# A nanobody against a phage tail terminator-like protein

The binder covers a patch of β-strands and flanking loops on a phage tail terminator-like protein from Alcaligenaceae. This surface mixes aromatic and aliphatic side chains with exposed backbone and several acidic groups. The binder is a 117-residue nanobody (VHH), numbered sequentially along its chain, as is the target.

Target sequence: MKTSFIRRQLESRLNVWVSQQTEKPPVAWQNVAFTPPASGIWLEVTLLPADTVSGSLAAGEWKGAFRVNVFGRSGSGSSAVESVAQSIAGHFPAGLDMDGVKVPRPPSVGRGSSDEGLYMVPVSIRYQLNAQ

Starting nanobody: QVQLVESGGGLVQAGDSLRLSCAASGRTFFITAMGWFRQAPGKERERVASISVRFGRTDYADSVKGRFTISRDNAKRTLYLQMNTLKPEDTAVYYCAATNYLGKTYWGQGTQVTVSS

This is the structural model for those sequences.
């Protein structure tokens, strides 16, 4: 319902960004099987809905975060992963309106993390959809 | 680094149920799959059940299908194994395992399950 519509808008927007890249990173979509590429950067997406319960049957807000984790291998240089993360963040600017799904504030680009040859930088994109 | 800690093992009688838990901590967002393995004395370690973290696809060894259920609580980062209709043949040390995007596998310390007839 609303969650599926919200997911579709956010993922479609991300796909526009992907289509604009010279080297298109593969995307691990939520609930879809994925094998990481042998080399290069890949993305992992997760929709994280917040509690949207209102005290009224007449109104509601659908809020949450669209999390895009940017992965690479540690030996490939962390700056490439960080640059991709910043580029994705810039693709979802505050004020963006995707058919009613809005980005109310600038995305955050989190601190990079590493583990056993992997490096990841998270991008968190808040979203909001108000019921009419 | 990912740390895995199992609990819930013990001594039970044939036909009983047990629920194993595995608490995962550390850099868990790199993990793509989790599972339960077991090793009986004198035997090789064998896979019991597995679950993909993002996809939720489960797989079971034939010997436990219909009796065991693997599940995961994402909020608590905890893996479970519900073991019903236990048999003496299920007696083993049960290990929690987790695998990252590059195939590195992390293991817990194991928990003993003993099923008496």
């Amino acid at each position: 319902m609303k969650t599926s519509f919200i997911r579709r808008q956010l993922e479609s927007r991300l796909n526009v960004w992907v289509s604009q890249q010279t080297e298109k990173p593969p995307v691990a979509w939520q609930n879809v099987a994925f094998t990481p590429p042998a080399s290069g950067i890949w993305l992992e997406v997760t929709l994280l809905p917040a509690d949207t319960v209102s005290g009224s049957l007449a109104a509601g807000e659908w809020k949450g975060a669209f999390r895009v984790n940017v992965f690479g291998r540690s030996g490939s240089g962390s700056s490439a992963v960080e640059s991709v993360a910043q580029s994705i963040a810039g693709h979802f600017p505050a004020g963006l309106d995707m058919d009613g799904v809005k980005v109310p504030r600038p995305p955050s680009v989190g601190r990079g993390s590493s583990d056993e040859g992997l490096y990841m930088v998270p991008v968190s994109i808040r979203y909001q959809l108000n019921a009419q | 680094q990912v740390q895995l800690v199992e609990s819930g093992g013990g001594l039970v009688q044939a036909g009983d149920s047990l629920r194993l838990s595995c608490a995962a901590s550390g850099r868990t967002f790199f993990i793509t799959a989790m599972g339960w393995f077991r090793q009986a004395p004198g035997k090789e370690r064998e896979r019991v059940a597995s679950i993909s973290v993002r996809f939720g696809r489960t797989d079971y060894a034939d010997s436990v299908k219909g009796r065991f259920t693997i599940s995961r609580d994402n909020a608590k980062r905890t893996l479970y194994l519900q073991m019903n209709t236990l048999k003496p043949e299920d007696t083993a040390v049960y290990y929690c395992a987790a695998t990252n995007y590059l195939g590195k596998t992390y293991w817990g310390q194991g928990t003993q399950v003993t099923v008496s007839s």

All structures and binding outcomes here are computational predictions, not measurements.

At the start, the binder's CDR1 loop lies over target F71, S113 and M120. CDR2 meets target N31, V32 and E44, while CDR3 stretches from target F34 to D115 and L118. Every edit is on the binder, and each variant is built on and compared with the running best.

## CDR3 and the neighboring loops

Y106V is expected to enhance affinity, and becomes the running best. The tyrosine hydrogen-bonds to target D115, whereas valine makes no lasting contact. That bond appears dispensable, though the contacts do not explain the gain.

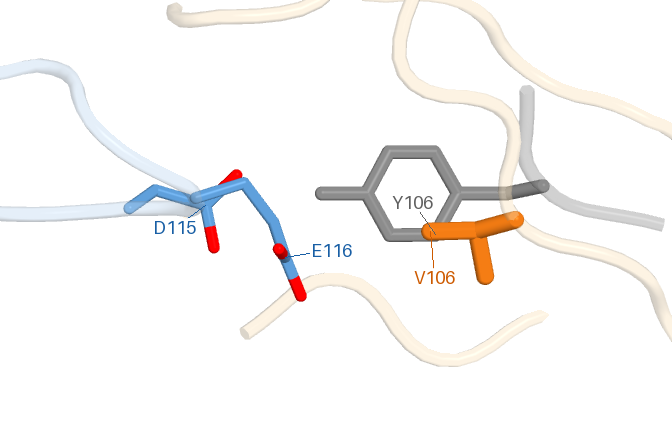
Y106V near target D115 and E116, with the old side chain gray, the new one orange and target residues blue. Only one of the repeated predictions is pictured each time, with dashes for its possible hydrogen bonds; some don't hold up in repeat predictions, and the text doesn't count them.

With F29L, R54Y, F55Y and Y101F together, predicted affinity is far lower. The variant cannot be placed reliably on the target, so only the old contacts offer clues. Binder R54 forms a salt bridge with target E44, and binder Y101 hydrogen-bonds to the same acid. Removing both the charge and the hydroxyl may be costly, but no edit is isolated.

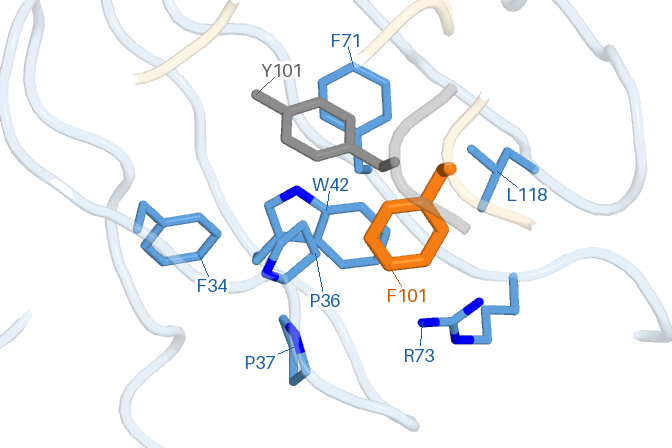
Y101F among target F34, P36, W42, F71 and L118.

F55L alone scores below the running best. Leucine still rests against target N31, V32 and A33, but neighboring binder R54 gives up hydrogen bonds to target T46 and the V45 backbone, gaining one to the W29 backbone. In this setting, the smaller side chain may support the loop less well.

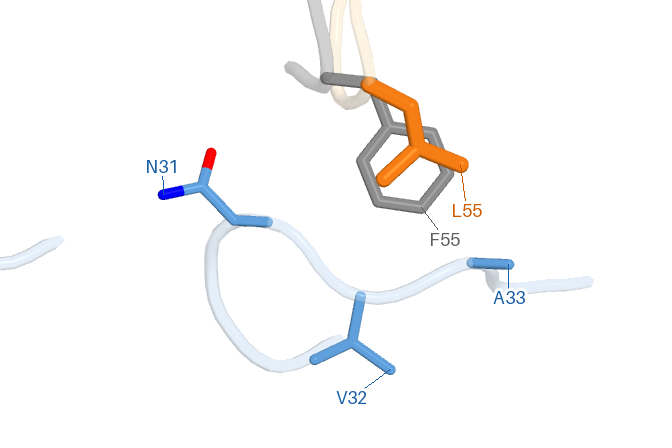
F55L beside target N31, V32 and A33.

N100T is predicted to bind worse. The asparagine lies against target L118, and the variant's position is uncertain. Threonine branches close to the backbone and may fit this arrangement of CDR3 less well.

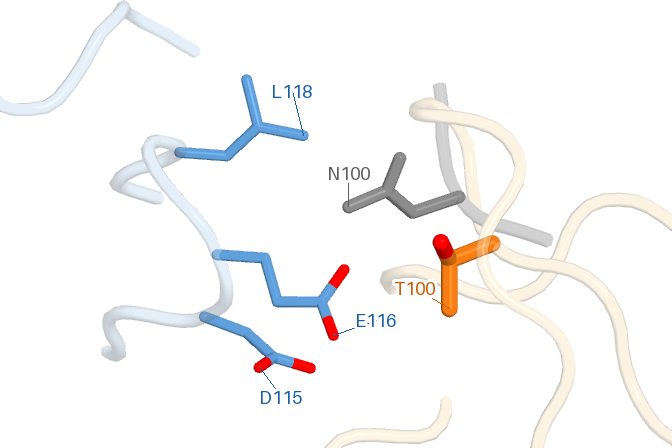
N100T near target D115, E116 and L118.

## CDR2 and the surface around target E44

R57Y is expected to reduce affinity sharply. The arginine has no steady contact to lose, and no dependable binding arrangement emerges with tyrosine, so the contacts leave this drop unexplained.

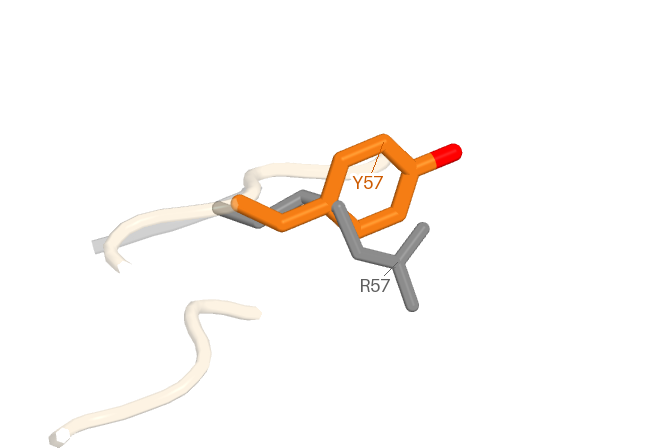
R57Y, with no target residue close enough to be drawn.

The pair R54Y and F55Y scores far below the running best, with no trustworthy placement. Binder R54 donates hydrogen bonds to target T46 and the V45 backbone while pairing with E44, a combination a neutral ring cannot reproduce. The added hydroxyl at binder position 55 may also contribute.

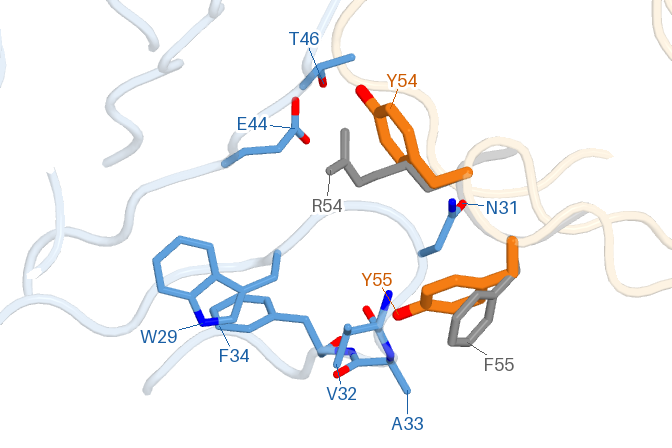
R54Y and F55Y laid onto the earlier design's pose, near target N31, V32, E44 and T46.

Predicted affinity is also far lower for F55Y with L102F. Binder F55 sits against target N31, V32 and A33, and binder L102 against target G117 and L118. Both edits add bulk at existing contacts, so crowding is plausible, but the complex is too uncertain to confirm it.

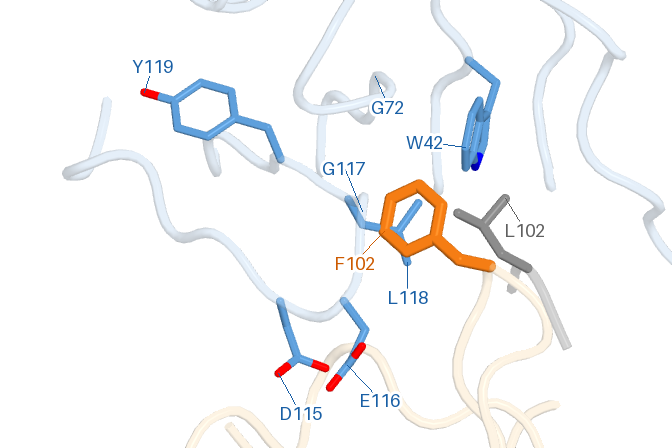
L102F laid onto the earlier design's pose, near target E116, G117 and L118.

F30Y with R54S is predicted to bind much worse and finds no convincing orientation. Binder F30 nestles among target F71, L118, M120 and the S113–D115 strand, where a hydroxyl might be hard to accommodate. Serine, meanwhile, lacks the reach and charge that binder R54 offers target E44.

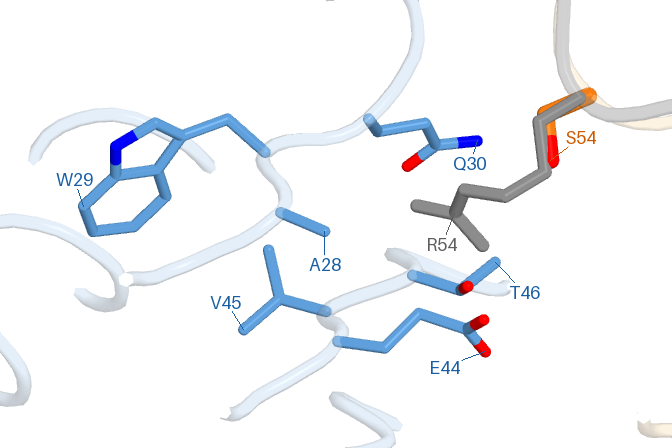
R54S laid onto the earlier design's pose, near target E44, V45 and T46.

T32F, F55L, R57Y and N100T together score above the running best, and all are carried forward. The binder shifts. Its position 32, previously without steady contact, now sets a ring against target F34 and P36. Binder L55 moves to target A28 and E44 and makes a backbone hydrogen bond with target N31, while binder Y57 takes over the target's N31–A33 stretch.

Elsewhere, binder T100 lacks the old contact with target L118, binder R54 loses its bonds to target V45 and T46, and binder R27 gains a salt bridge with target D115. F55L, R57Y and N100T each score lower alone, so their value appears to depend on context. T32F may enable the new arrangement, but it is never tested separately.

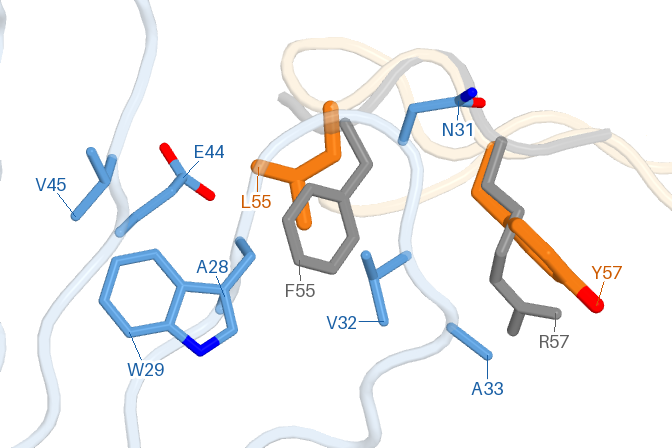
F55L and R57Y, with the old binder laid onto the new pose, near target A28, N31, V32, A33 and E44.

## CDR3 at the acidic edge, and the center of the interface

L102R with V106Y is expected to enhance affinity, giving a new running best. Arginine keeps leucine's contact with target L118 and trades the one with target R73 for a hydrogen bond to the E116 backbone. Its long chain and polar tip plausibly suit this mixed edge. The restored tyrosine only grazes target E116, and neither edit can be credited alone.

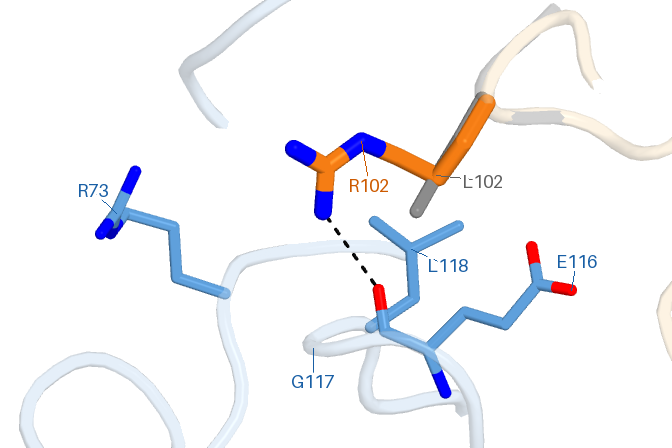
L102R near target R73, E116, G117 and L118.

The combination R27Q, L55V, T100S and Y101T scores far below the running best and has no reliable placement. It removes the charge facing target D115 and the ring lying against target P36, F71 and L118. It also trims binder T100, which by now hydrogen-bonds to target E116. The lost ring is a likely contributor.

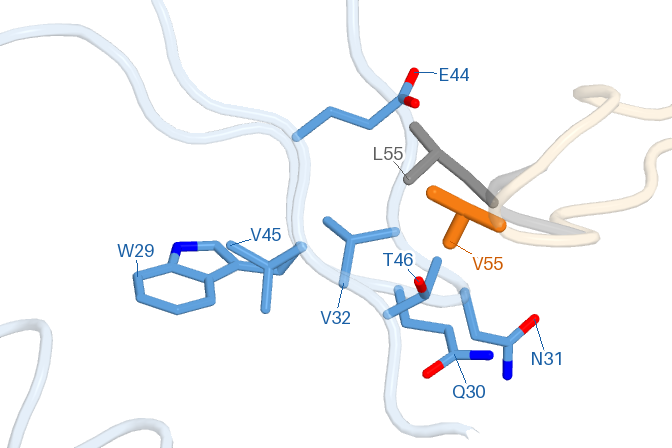
L55V laid onto the earlier design's pose, near target Q30, N31 and E44.

For R54K, L55Y, G56S and Y101V, predicted affinity is much lower, and the binding mode is unresolved. Lysine preserves the charge facing target E44, but valine cannot supply the hydrogen bond that binder Y101 makes to it. Larger residues at binder positions 55 and 56 may also disturb the backbone pairing with target N31.

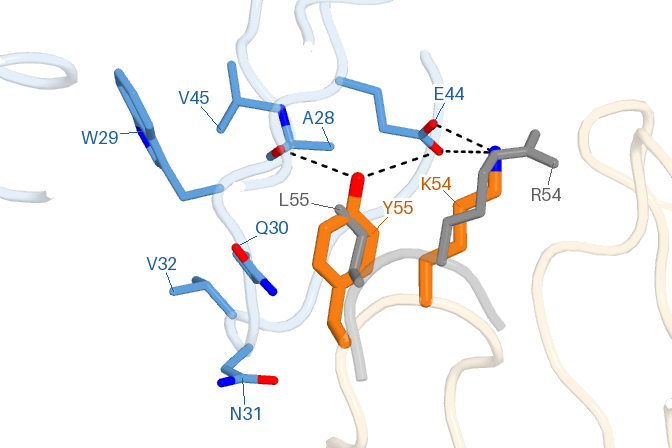
L55Y and R54K near target A28, N31 and E44.

## CDR1 over the target's strands

R27I, F29R, I31V and A33T are predicted to bind better as a set, and become the running best. Binder position 27 loses its salt bridge with target D115. Binder R29 keeps the phenylalanine's contact with target M120 but approaches the like-charged target R67. Binder positions 31 and 33 make no steady contact before or after, and binder Y101 leaves target L118. These contacts do not account for the gain, which might instead reflect the loop's shape.

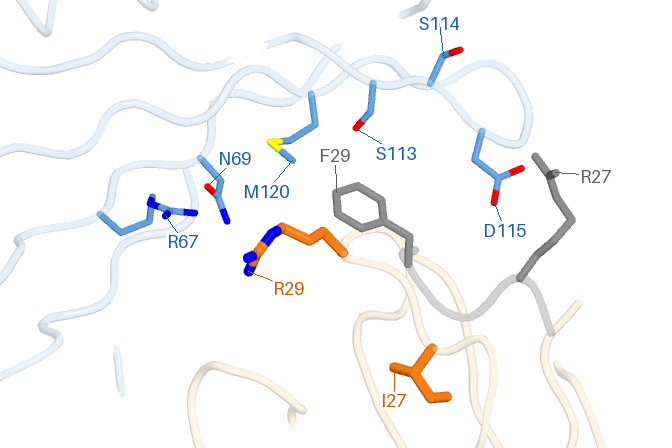
F29R and R27I near target R67, D115 and M120.

F30N with T100I is expected to reduce affinity greatly, and leaves the binder's position in doubt. Small, polar asparagine is unlikely to fill the space binder F30 occupies among target F71, L118, Y119 and M120. Isoleucine lacks the hydroxyl that binder T100 can offer target E116.

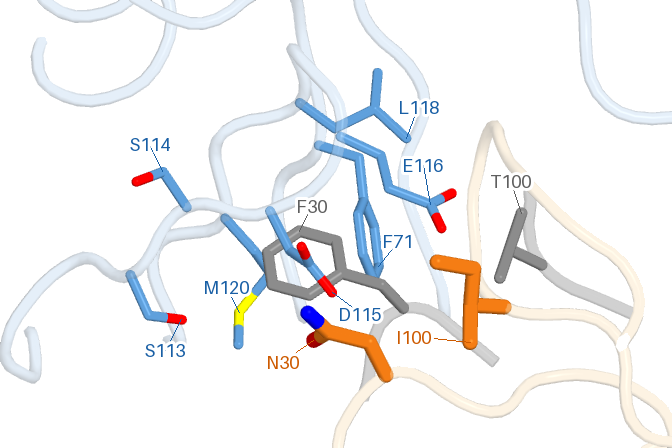
F30N and T100I laid onto the earlier design's pose, near target F71, E116, L118 and M120.

## The target's N31 loop and aromatic patch

L55Q, G56Q, Y57M and Y101V score far below the running best, without a credible placement. They remove the ring covering the target's N31–A33 stretch and the one meeting target F34, P36, W42 and F71. Flexible or short replacements probably cover these surfaces less well.

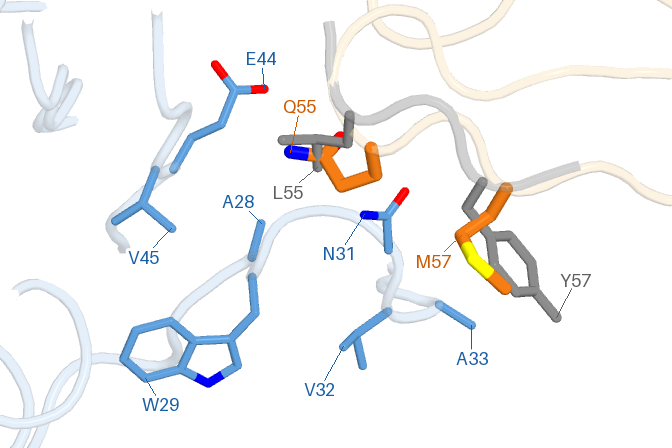
L55Q and Y57M near target A28, N31, V32, A33 and E44.

Predicted affinity is far lower with R29K, L55F, Y57G and R102L. Binder K29 touches target F71 and M120. Binder F55 returns to the target's N31–A33 stretch, which G57 vacates, and binder R54 regains its bonds to target V45 and T46. However, binder F32 leaves target F34, and binder positions 100 and 102 lose their hydrogen bonds to target E116. Recovering the older contacts apparently does not compensate for losing the newer ones.

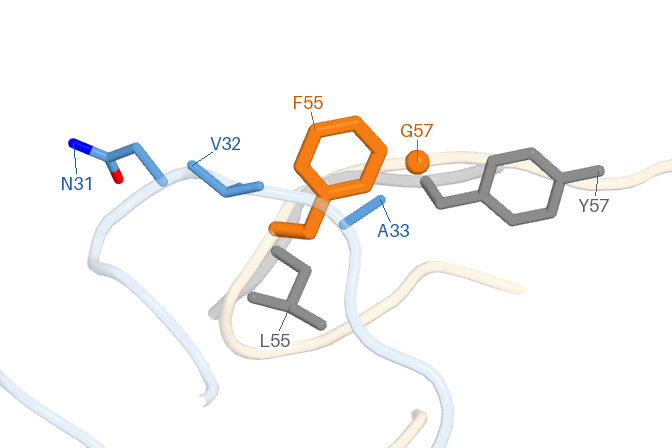
L55F and Y57G, with the old binder laid onto the new pose, beside target N31, V32 and A33.

Y57H leaves predicted affinity about the same, so tyrosine stays. Histidine covers the same target residues, N31, V32 and A33, which suggests that a flat ring matters more here than tyrosine's hydroxyl.

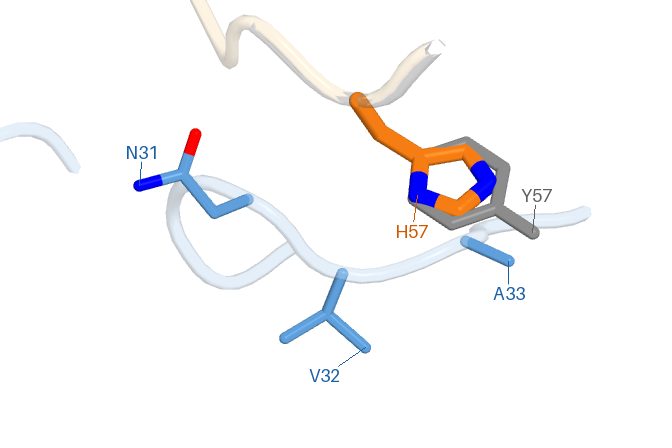
Y57H beside target N31, V32 and A33.

F30L, L55I, Y101K and K104R are predicted to bind much worse, with no settled orientation. Binder positions 55 and 104, which meet target N31 and E116 respectively, change conservatively. The likelier cost is replacing both rings that contact target F71, one with a charged chain.

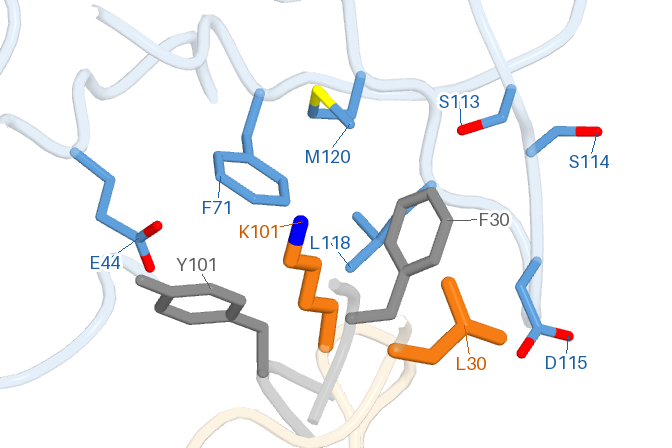
Y101K and F30L laid onto the earlier design's pose, near target E44, F71, L118 and M120.

## What this target wants from a binder

The best design overall is the running best reached with R27I, F29R, I31V and A33T. It also carries T32F, F55L, R57Y, N100T and L102R, with tyrosine restored at position 106. It scores far above the start, although its modelled interface is only moderately confident.

Final nanobody: QVQLVESGGGLVQAGDSLRLSCAASGITRFVFTMGWFRQAPGKERERVASISVRLGYTDYADSVKGRFTISRDNAKRTLYLQMNTLKPEDTAVYYCAATTYRGKTYWGQGTQVTVSS

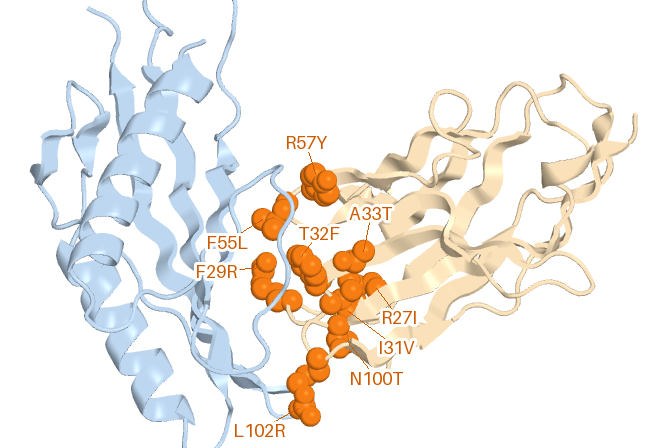
The final complex, with the target pale blue, the binder pale orange and side chains that differ from the start as orange spheres.

The predictions favor an aromatic core: binder F30 against target F71, L118 and M120, and binder Y101 against target F34, P36, W42 and F71. Target E44 is met by a hydrogen bond from binder Y101 and a salt bridge from binder R54. Every variant replacing F30, R54 or Y101 scores far lower, though always with other edits present.

Around this core, the predictions favor a cooperating set of binder residues: F32 on target F34 and P36, L55 pairing its backbone with target N31, and tyrosine or histidine at 57 over the target's N31–A33 stretch. At the acidic edge they favor hydrogen-bond donors, with binder T100, R102 and Y106 all bonding to target E116 in the final model. Bonds to target D115 appear expendable.

The predictions argue against removing the core rings or the arginine facing target E44, and against tyrosine at binder position 55, which appears only in variants scoring far lower. They also caution against judging the edits at binder positions 55, 57 and 100 in isolation, since their effect seems to depend on how the whole binder sits.